# Substitutions in a minibinder against bacterial thiol reductase thioredoxin

The target is a bacterial thiol reductase thioredoxin.

Target sequence: MPMMSLLKYLEGRMSSIKIIHCTSSSCGVCTSLTPKLSKLSEGLGIDYEEVDVTVSNSEAIKYRVLSAPTILLMVEGKEYLRENGYISLDKFKDKILRVKSLMDE

Starting binder sequence: GLSDEDQELIKAVVDSAVNSFMRYKRRGGKLDDELVEIRMIMFERYLELLKEELEKSLSEGEKEELREYLKKVYKDYEKFLRRQVEAANN

Folding the sequences together gives this model.
Amino acid sequence: MPMMSLLKYLEGRMSSIKIIHCTSSSCGVCTSLTPKLSKLSEGLGIDYEEVDVTVSNSEAIKYRVLSAPTILLMVEGKEYLRENGYISLDKFKDKILRVKSLMDE
Amino acid sequence: GLSDEDQELIKAVVDSAVNSFMRYKRRGGKLDDELVEIRMIMFERYLELLKEELEKSLSEGEKEELREYLKKVYKDYEKFLRRQVEAANN
């Protein structure tokens, strides 16, 4: 493969940041967090996924989630940050903004 | 061993990462462990994509040589970043 074509392919690839909100049917707080996280992700232009660990044991095992709510910040498919129990959306937003600035380019 | 073309491509990826870091540094970006962590995640992903492409034309022996070479490239780049952070904080 010509070097220029491969480099263009690699450069055309988008860096990804994703919020994964792990919820459960017994999590009253999750109902109020979902719209806030969805709005946050939309405002920051990052992906959002919600996973109900009550109905998906494979997802609970995959992310090693023990309780809801659990919020994961994924960078290029790797877990970078995990918050559970007490979740400060302001601090979480600040962390996302910091991560975005570090991924600059 | 790895072809001259393959080695030049790997060097180009490393040079791109170094240049990106140097631009960040010139802009007065904060040099801390968080920078190293995030940049190494990005670099690892670029090396994975490069490995997948290069392996398409390699024998099994050459694939192993490539994997070992890329492990060293990864470690050397991390050492480079950590030295930059250490220098900035001393």

All structures and outcomes here are predictions from computation, and none has been measured in an experiment.

## 1. E8->D, D32->Y and I38->T

Computationally, the binder carrying E8->D, D32->Y and I38->T binds far less favorably than the starting design, which is the first reference. The variant has no reliable placement on the target, so only the old contacts offer clues.

Binder I38 in helix 2 sits among target V75, Y80, V99, L102 and M103, a hydrophobic patch that a smaller, polar threonine probably suits poorly. Tyrosine cannot keep the salt bridge from loop residue D32 to target R98, while E8 in helix 1 only grazes target M3. Positions 38 and 32 are the likelier causes, though neither is isolated. The reference stays.

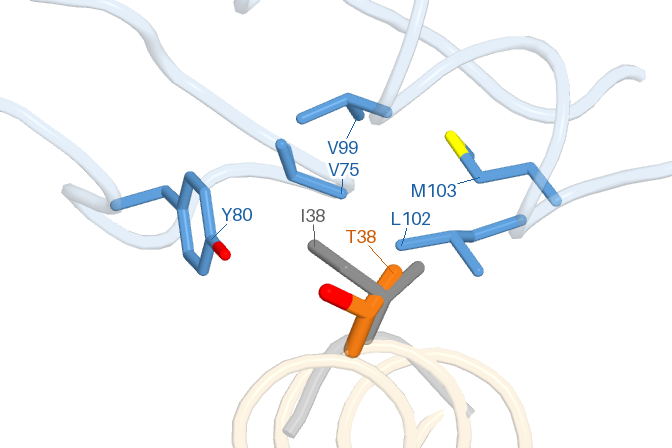
I38->T, with the variant overlaid on the earlier pose near target V75, Y80, V99, L102 and M103; the old side chain is gray, the new one orange and target residues blue. Only one of the repeated predictions is pictured each time, with dashes for its possible hydrogen bonds; the discussion ignores those that don't recur across predictions.

## 2. R27->K, R39->Y and I41->R

What R27->K, R39->Y and I41->R produce is much weaker predicted binding, again without a dependable bound structure. In the reference, binder R27 in helix 1 pairs with target D104. In helix 2, R39 hydrogen-bonds to the backbone of target L102, and I41 rests against target V75, E76 and K78.

Arginine at 41 may be costly because it brings charge against a valine and near a lysine, and the ring at 39 may fit poorly. Their separate effects are unknown, and all three substitutions are dropped.

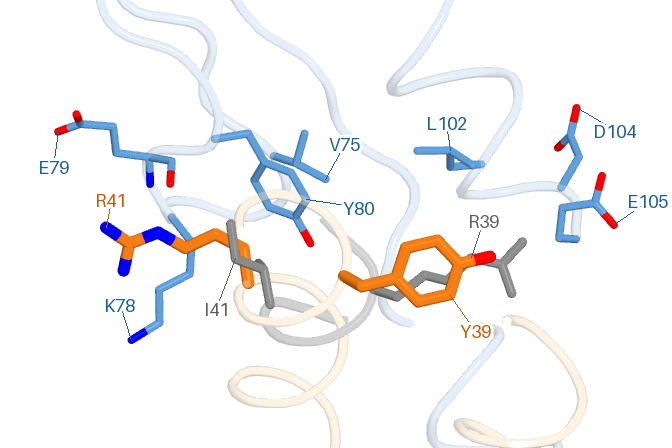
I41->R and R39->Y, with target V75, K78, Y80, L102 and D104 among the residues drawn.

## 3. E37->D

E37->D renders the binder neither more nor less potent in the prediction. Binder E37 in helix 2 lies against target Y80, which the shorter aspartate hardly reaches. The hydrogen bond from binder Y24 to target R98 also goes, as does the contact of binder I38 with target V75. These interactions seem to tolerate some loss. E37 is retained.

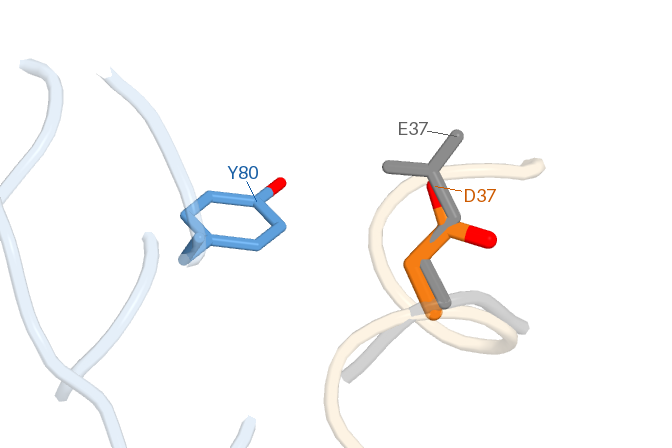
E37->D beside target Y80.

## 4. I41->V and Y46->W

Introducing I41->V and Y46->W into helix 2 lowers the binder's predicted affinity. Valine keeps target V75 and E76 but loses K78. Tryptophan settles against target L10, whereas tyrosine only brushes target L10 and S15.

Elsewhere, binder E34 gains packing with target Y80, but the polar links from binder Y24 and R27 to target R98 and D104 disappear. The large ring may shift the binder, or the shorter valine may cover too little surface. Neither is kept.

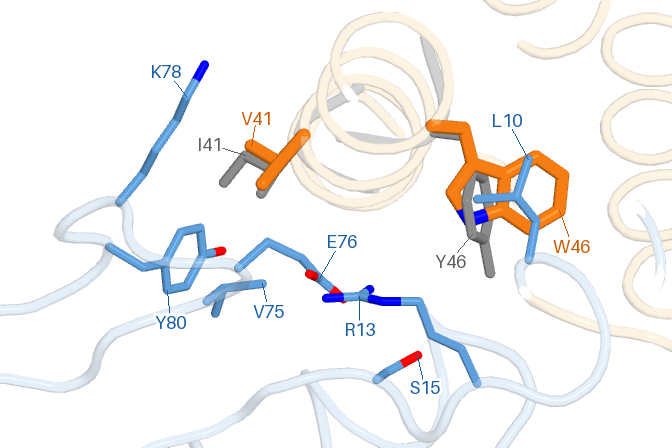
I41->V and Y46->W, with target L10, S15, V75, E76 and K78 among the residues drawn.

## 5. R39->M, L49->F and E53->F

In the model, the binder carrying R39->M, L49->F and E53->F, all in helix 2, binds unfavorably compared with the reference. Methionine gives up the hydrogen bond to the backbone of target L102. Binder F49 keeps target L10 and trades target R13 for M14, while F53 meets target L6 as the glutamate does.

Binder R27 also switches its salt bridge from target D104 to E105. The aromatic rings apparently add little in return for their bulk, although no single cause can be assigned. The reference is unchanged.

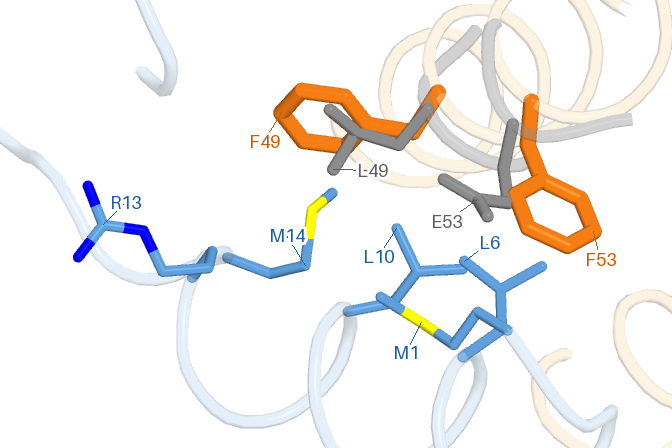
L49->F and E53->F with target M1, L6, L10, R13 and M14.

## 6. V13->A and Y46->L

What V13->A and Y46->L produce, where the target is concerned, is tighter predicted binding. Binder L46 in helix 2 packs against target L7, E11 and M14, replacing the tyrosine's glancing contacts. Position 13 in helix 1 remains marginal, with alanine just reaching target L7.

Binder E34, R45 and E53 gain packing with target Y80, M14 and L10, respectively, while binder L9 loses target L6 and binder R27 loses its salt bridge to target D104. Smaller aliphatic side chains plausibly let the binder sit more snugly against this target helix. The credit belongs to the pair, and both enter the new reference.

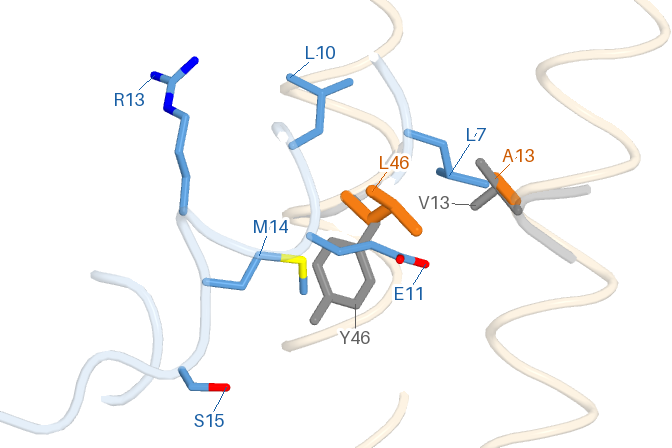
Y46->L and V13->A with target L7, L10, E11, R13, M14 and S15.

## 7. L35->I and L49->V

L35->I and L49->V leave the binder's computed potency about the same. Both are in helix 2: I35 still lies against target L102, and V49 holds target L10 while adding R13. Binder L9 and I38 gain target L7 and M103, and binder E34 loses its packing with target Y80. These conservative exchanges seem to preserve the hydrophobic cover, but are not carried forward.

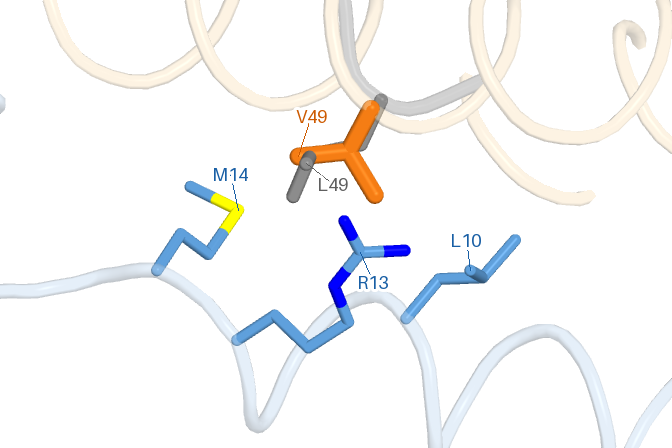
L49->V with target L10, R13 and M14.

## 8. R27->K

Introducing R27->K keeps the binder's predicted affinity. In the current reference, this helix 1 arginine hydrogen-bonds to the backbone of target S101, D104 and E105 and leans on E105. Lysine keeps the charge but only skims E105, so that network apparently contributes little net binding. R27 stays.

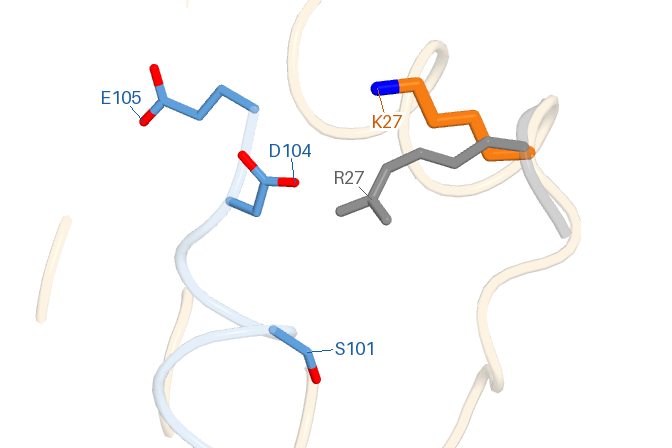
R27->K with target S101, D104 and E105.

## 9. E5->K

Computationally, the binder carrying E5->K binds comparably to the reference. Either side chain at this helix 1 position makes only faint contact with target M3, which probably explains why reversing the charge matters so little. Binder R27 loses its hydrogen bond to target S101 without evident cost. The substitution is set aside.

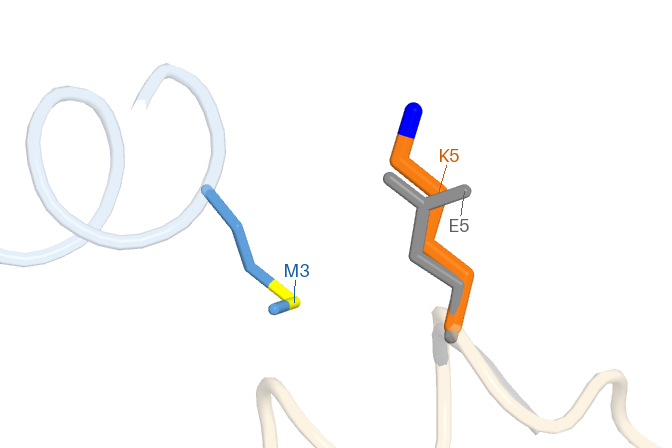
E5->K beside target M3.

## 10. L49->V

What L49->V produces alone is essentially unaltered binding in the model. As in variant 7, the helix 2 valine keeps target L10 and picks up R13, while binder E34 stops packing against target Y80. A smaller aliphatic group appears sufficient here but offers no advantage, and L49 remains.

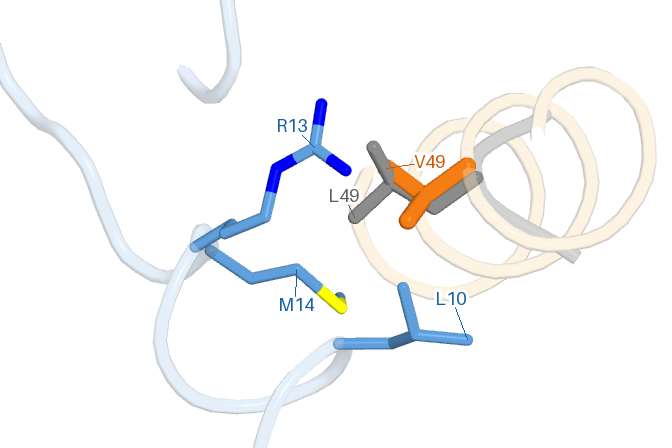
L49->V near target L10, R13 and M14.

## 11. A13->V, R23->L and R45->Y

A13->V, R23->L and R45->Y render the binder less potent in the prediction. In helix 1, leucine at 23 loses the arginine's salt bridge and packing with target E105, while position 13 still hardly meets target L7. In helix 2, tyrosine at 45 removes a positive charge close to target R13 and keeps target E76, but loses M14.

The lost contacts may outweigh any relief from repulsion. Restoring valine also undoes part of variant 6, so the cause stays unresolved. None is adopted.

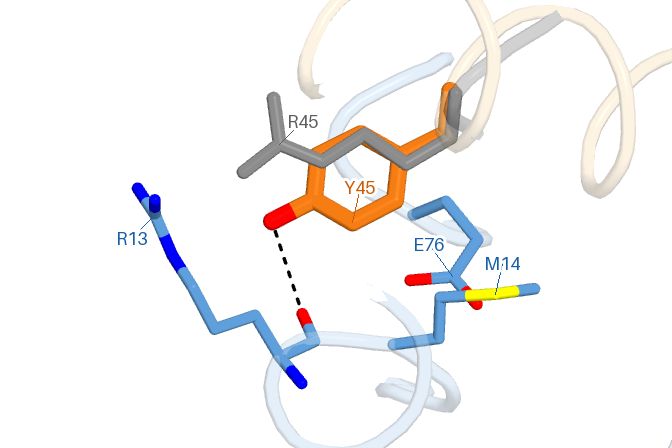
R45->Y with target R13, M14 and E76.

## 12. I38->M

Introducing I38->M sharply lowers the binder's predicted affinity. The contacts do not explain this: the helix 2 methionine retains target V75, Y80, V99 and L102 and adds M103. Binder E34 loses packing with target Y80, but that also happens in variants with no penalty.

One inference is that the patch needs isoleucine's compact, branched shape, which a long, flexible chain cannot supply. Variant 1, with its smaller and polar threonine, is also consistent with a demanding site. I38 is retained.

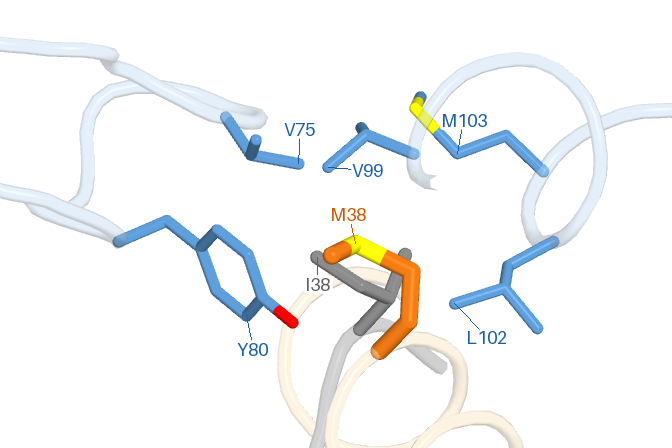
I38->M with target V75, Y80, V99, L102 and M103.

## 13. R27->Y

The binder carrying R27->Y is computed to bind comparably to the reference. Tyrosine makes no lasting target contact, giving up the hydrogen bonds to the backbone of target S101, D104 and E105. Together with variant 8, this suggests that neither those bonds nor the charge is required, perhaps because water can satisfy the same backbone groups. The reference keeps R27.

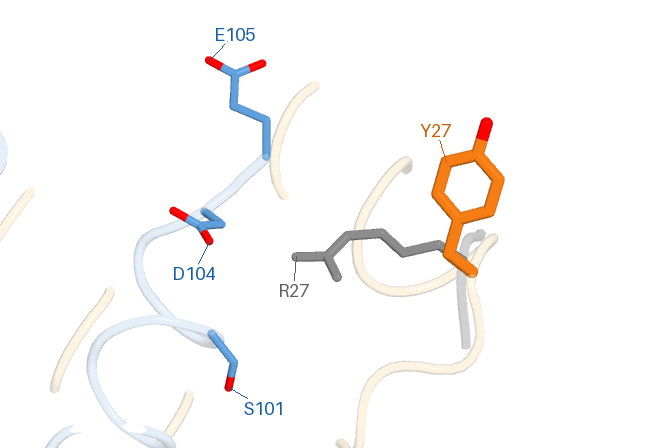
R27->Y with target S101, D104 and E105.

## 14. R39->A

What R39->A produces is little change in predicted binding. The helix 2 arginine hydrogen-bonds to the backbone of target L102 and D104, whereas alanine merely grazes L102.

Other contacts may compensate: binder R23 bonds to the backbone of target D104, binder Y24 meets target S101, and the backbone of binder K30 bonds to target R98. Loss of this arginine alone is therefore a doubtful explanation for variants 2 and 5. R39 stays.

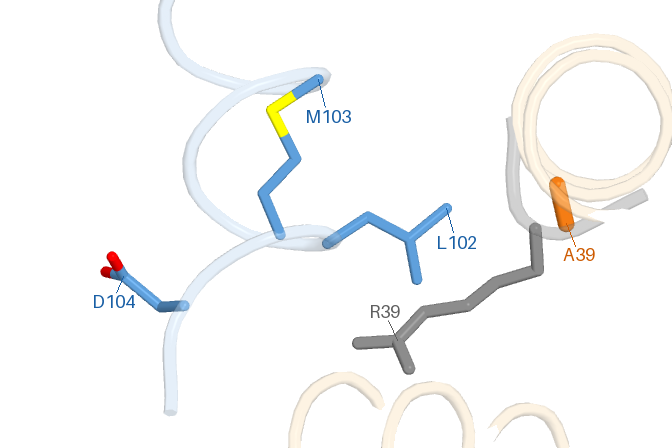
R39->A with target L102, M103 and D104.

## 15. S16->K

S16->K renders the binder more potent in the model. Serine in helix 1 hydrogen-bonds to target E11. Lysine forms a salt bridge with that glutamate and also lies along target L7 and E11.

Its hydrocarbon stem and charged tip seem well matched to a leucine beside an acid. The gain comes despite binder R27 losing its bond to target S101 and binder E53 losing target L10. K16 joins the reference.

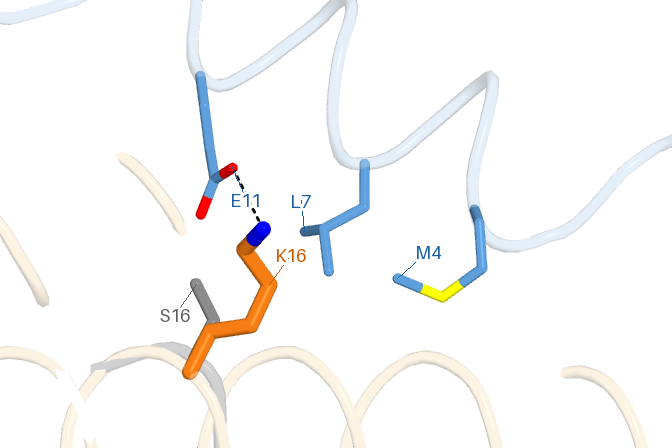
S16->K with target M4, L7 and E11.

## 16. K30->P, R45->K and V73->A

Introducing K30->P, R45->K and V73->A raises the binder's predicted affinity. Lysine at 45 in helix 2 preserves the packing with target M14 and E76 without the arginine's close approach to target R13, which plausibly eases repulsion.

Proline at 30 only brushes target R98 and L102 but may stiffen the binder's loop. Position 73 in helix 3 has no persistent target contact either way. Binder R23 gains packing with target E105, and binder R39 bonds to the backbone of target M103. No substitution is isolated, and all three are carried forward.

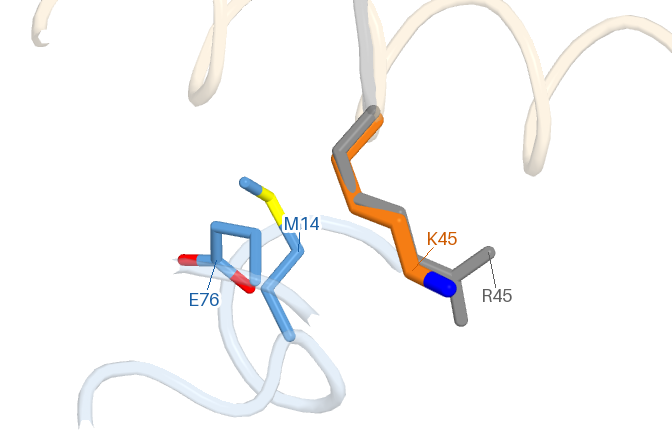
R45->K with target M14 and E76.

## 17. E8->M

Computationally, the binder carrying E8->M binds about as well as the reference. The helix 1 glutamate has no stable target contact, and methionine only just reaches target M3, probably burying too little surface to matter. E8 is retained.

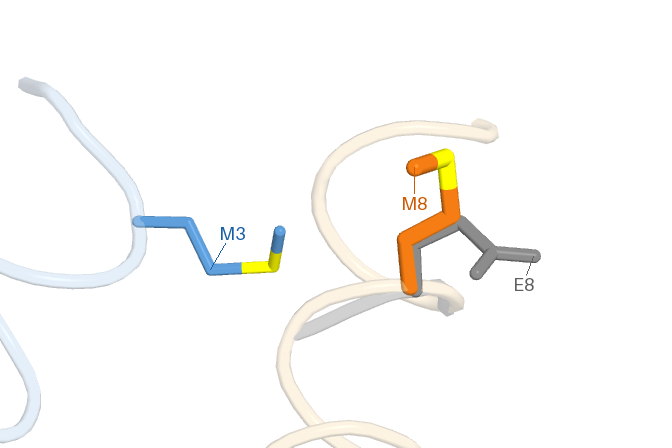
E8->M beside target M3.

## The resulting design and the target's preferences

Variant 16 is the best design overall and is predicted to bind far better than the start. It carries V13->A, S16->K, K30->P, R45->K, Y46->L and V73->A.

Final binder sequence: GLSDEDQELIKAAVDKAVNSFMRYKRRGGPLDDELVEIRMIMFEKLLELLKEELEKSLSEGEKEELREYLKKAYKDYEKFLRRQVEAANN

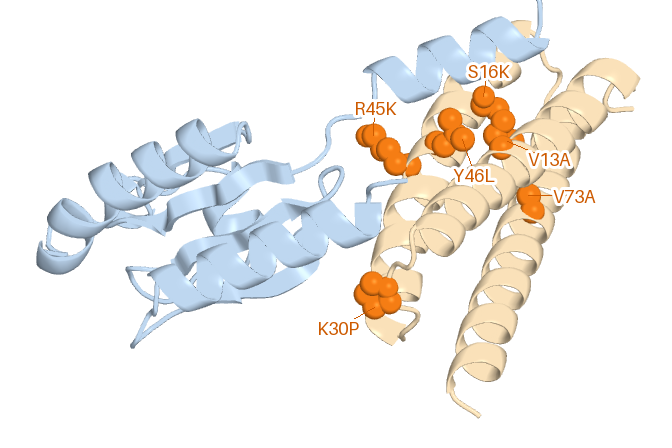
The whole final complex, with the target pale blue, the binder pale orange and side chains that differ from the start as orange spheres.

The predictions favor well-fitted aliphatic side chains along binder helix 2. The clearest preference is isoleucine at 38, against target Y80, V99, L102 and M103, flanked by binder L35, I41 and M42. Toward target L10 and M14, they favor leucine at 46 together with alanine at 13, and accept leucine or valine at 49.

Around this core, the predictions favor charges matched to their neighbors. Lysine at binder 16, facing target E11, is the only gain traced to a single substitution. Lysine at 45 and arginine at 23 have support only from combined changes. The salt bridges from binder D32 and E34 to target R98, and from binder E44 to target K78, persist but are not tested alone. Binder positions 5, 8, 27, 37 and 39 tolerate the single substitutions tried.

The models argue most directly against methionine at 38. With less certainty, they disfavor threonine there, loss of the acid at 32, arginine or valine at 41, and large aromatic rings at 46, 49 and 53.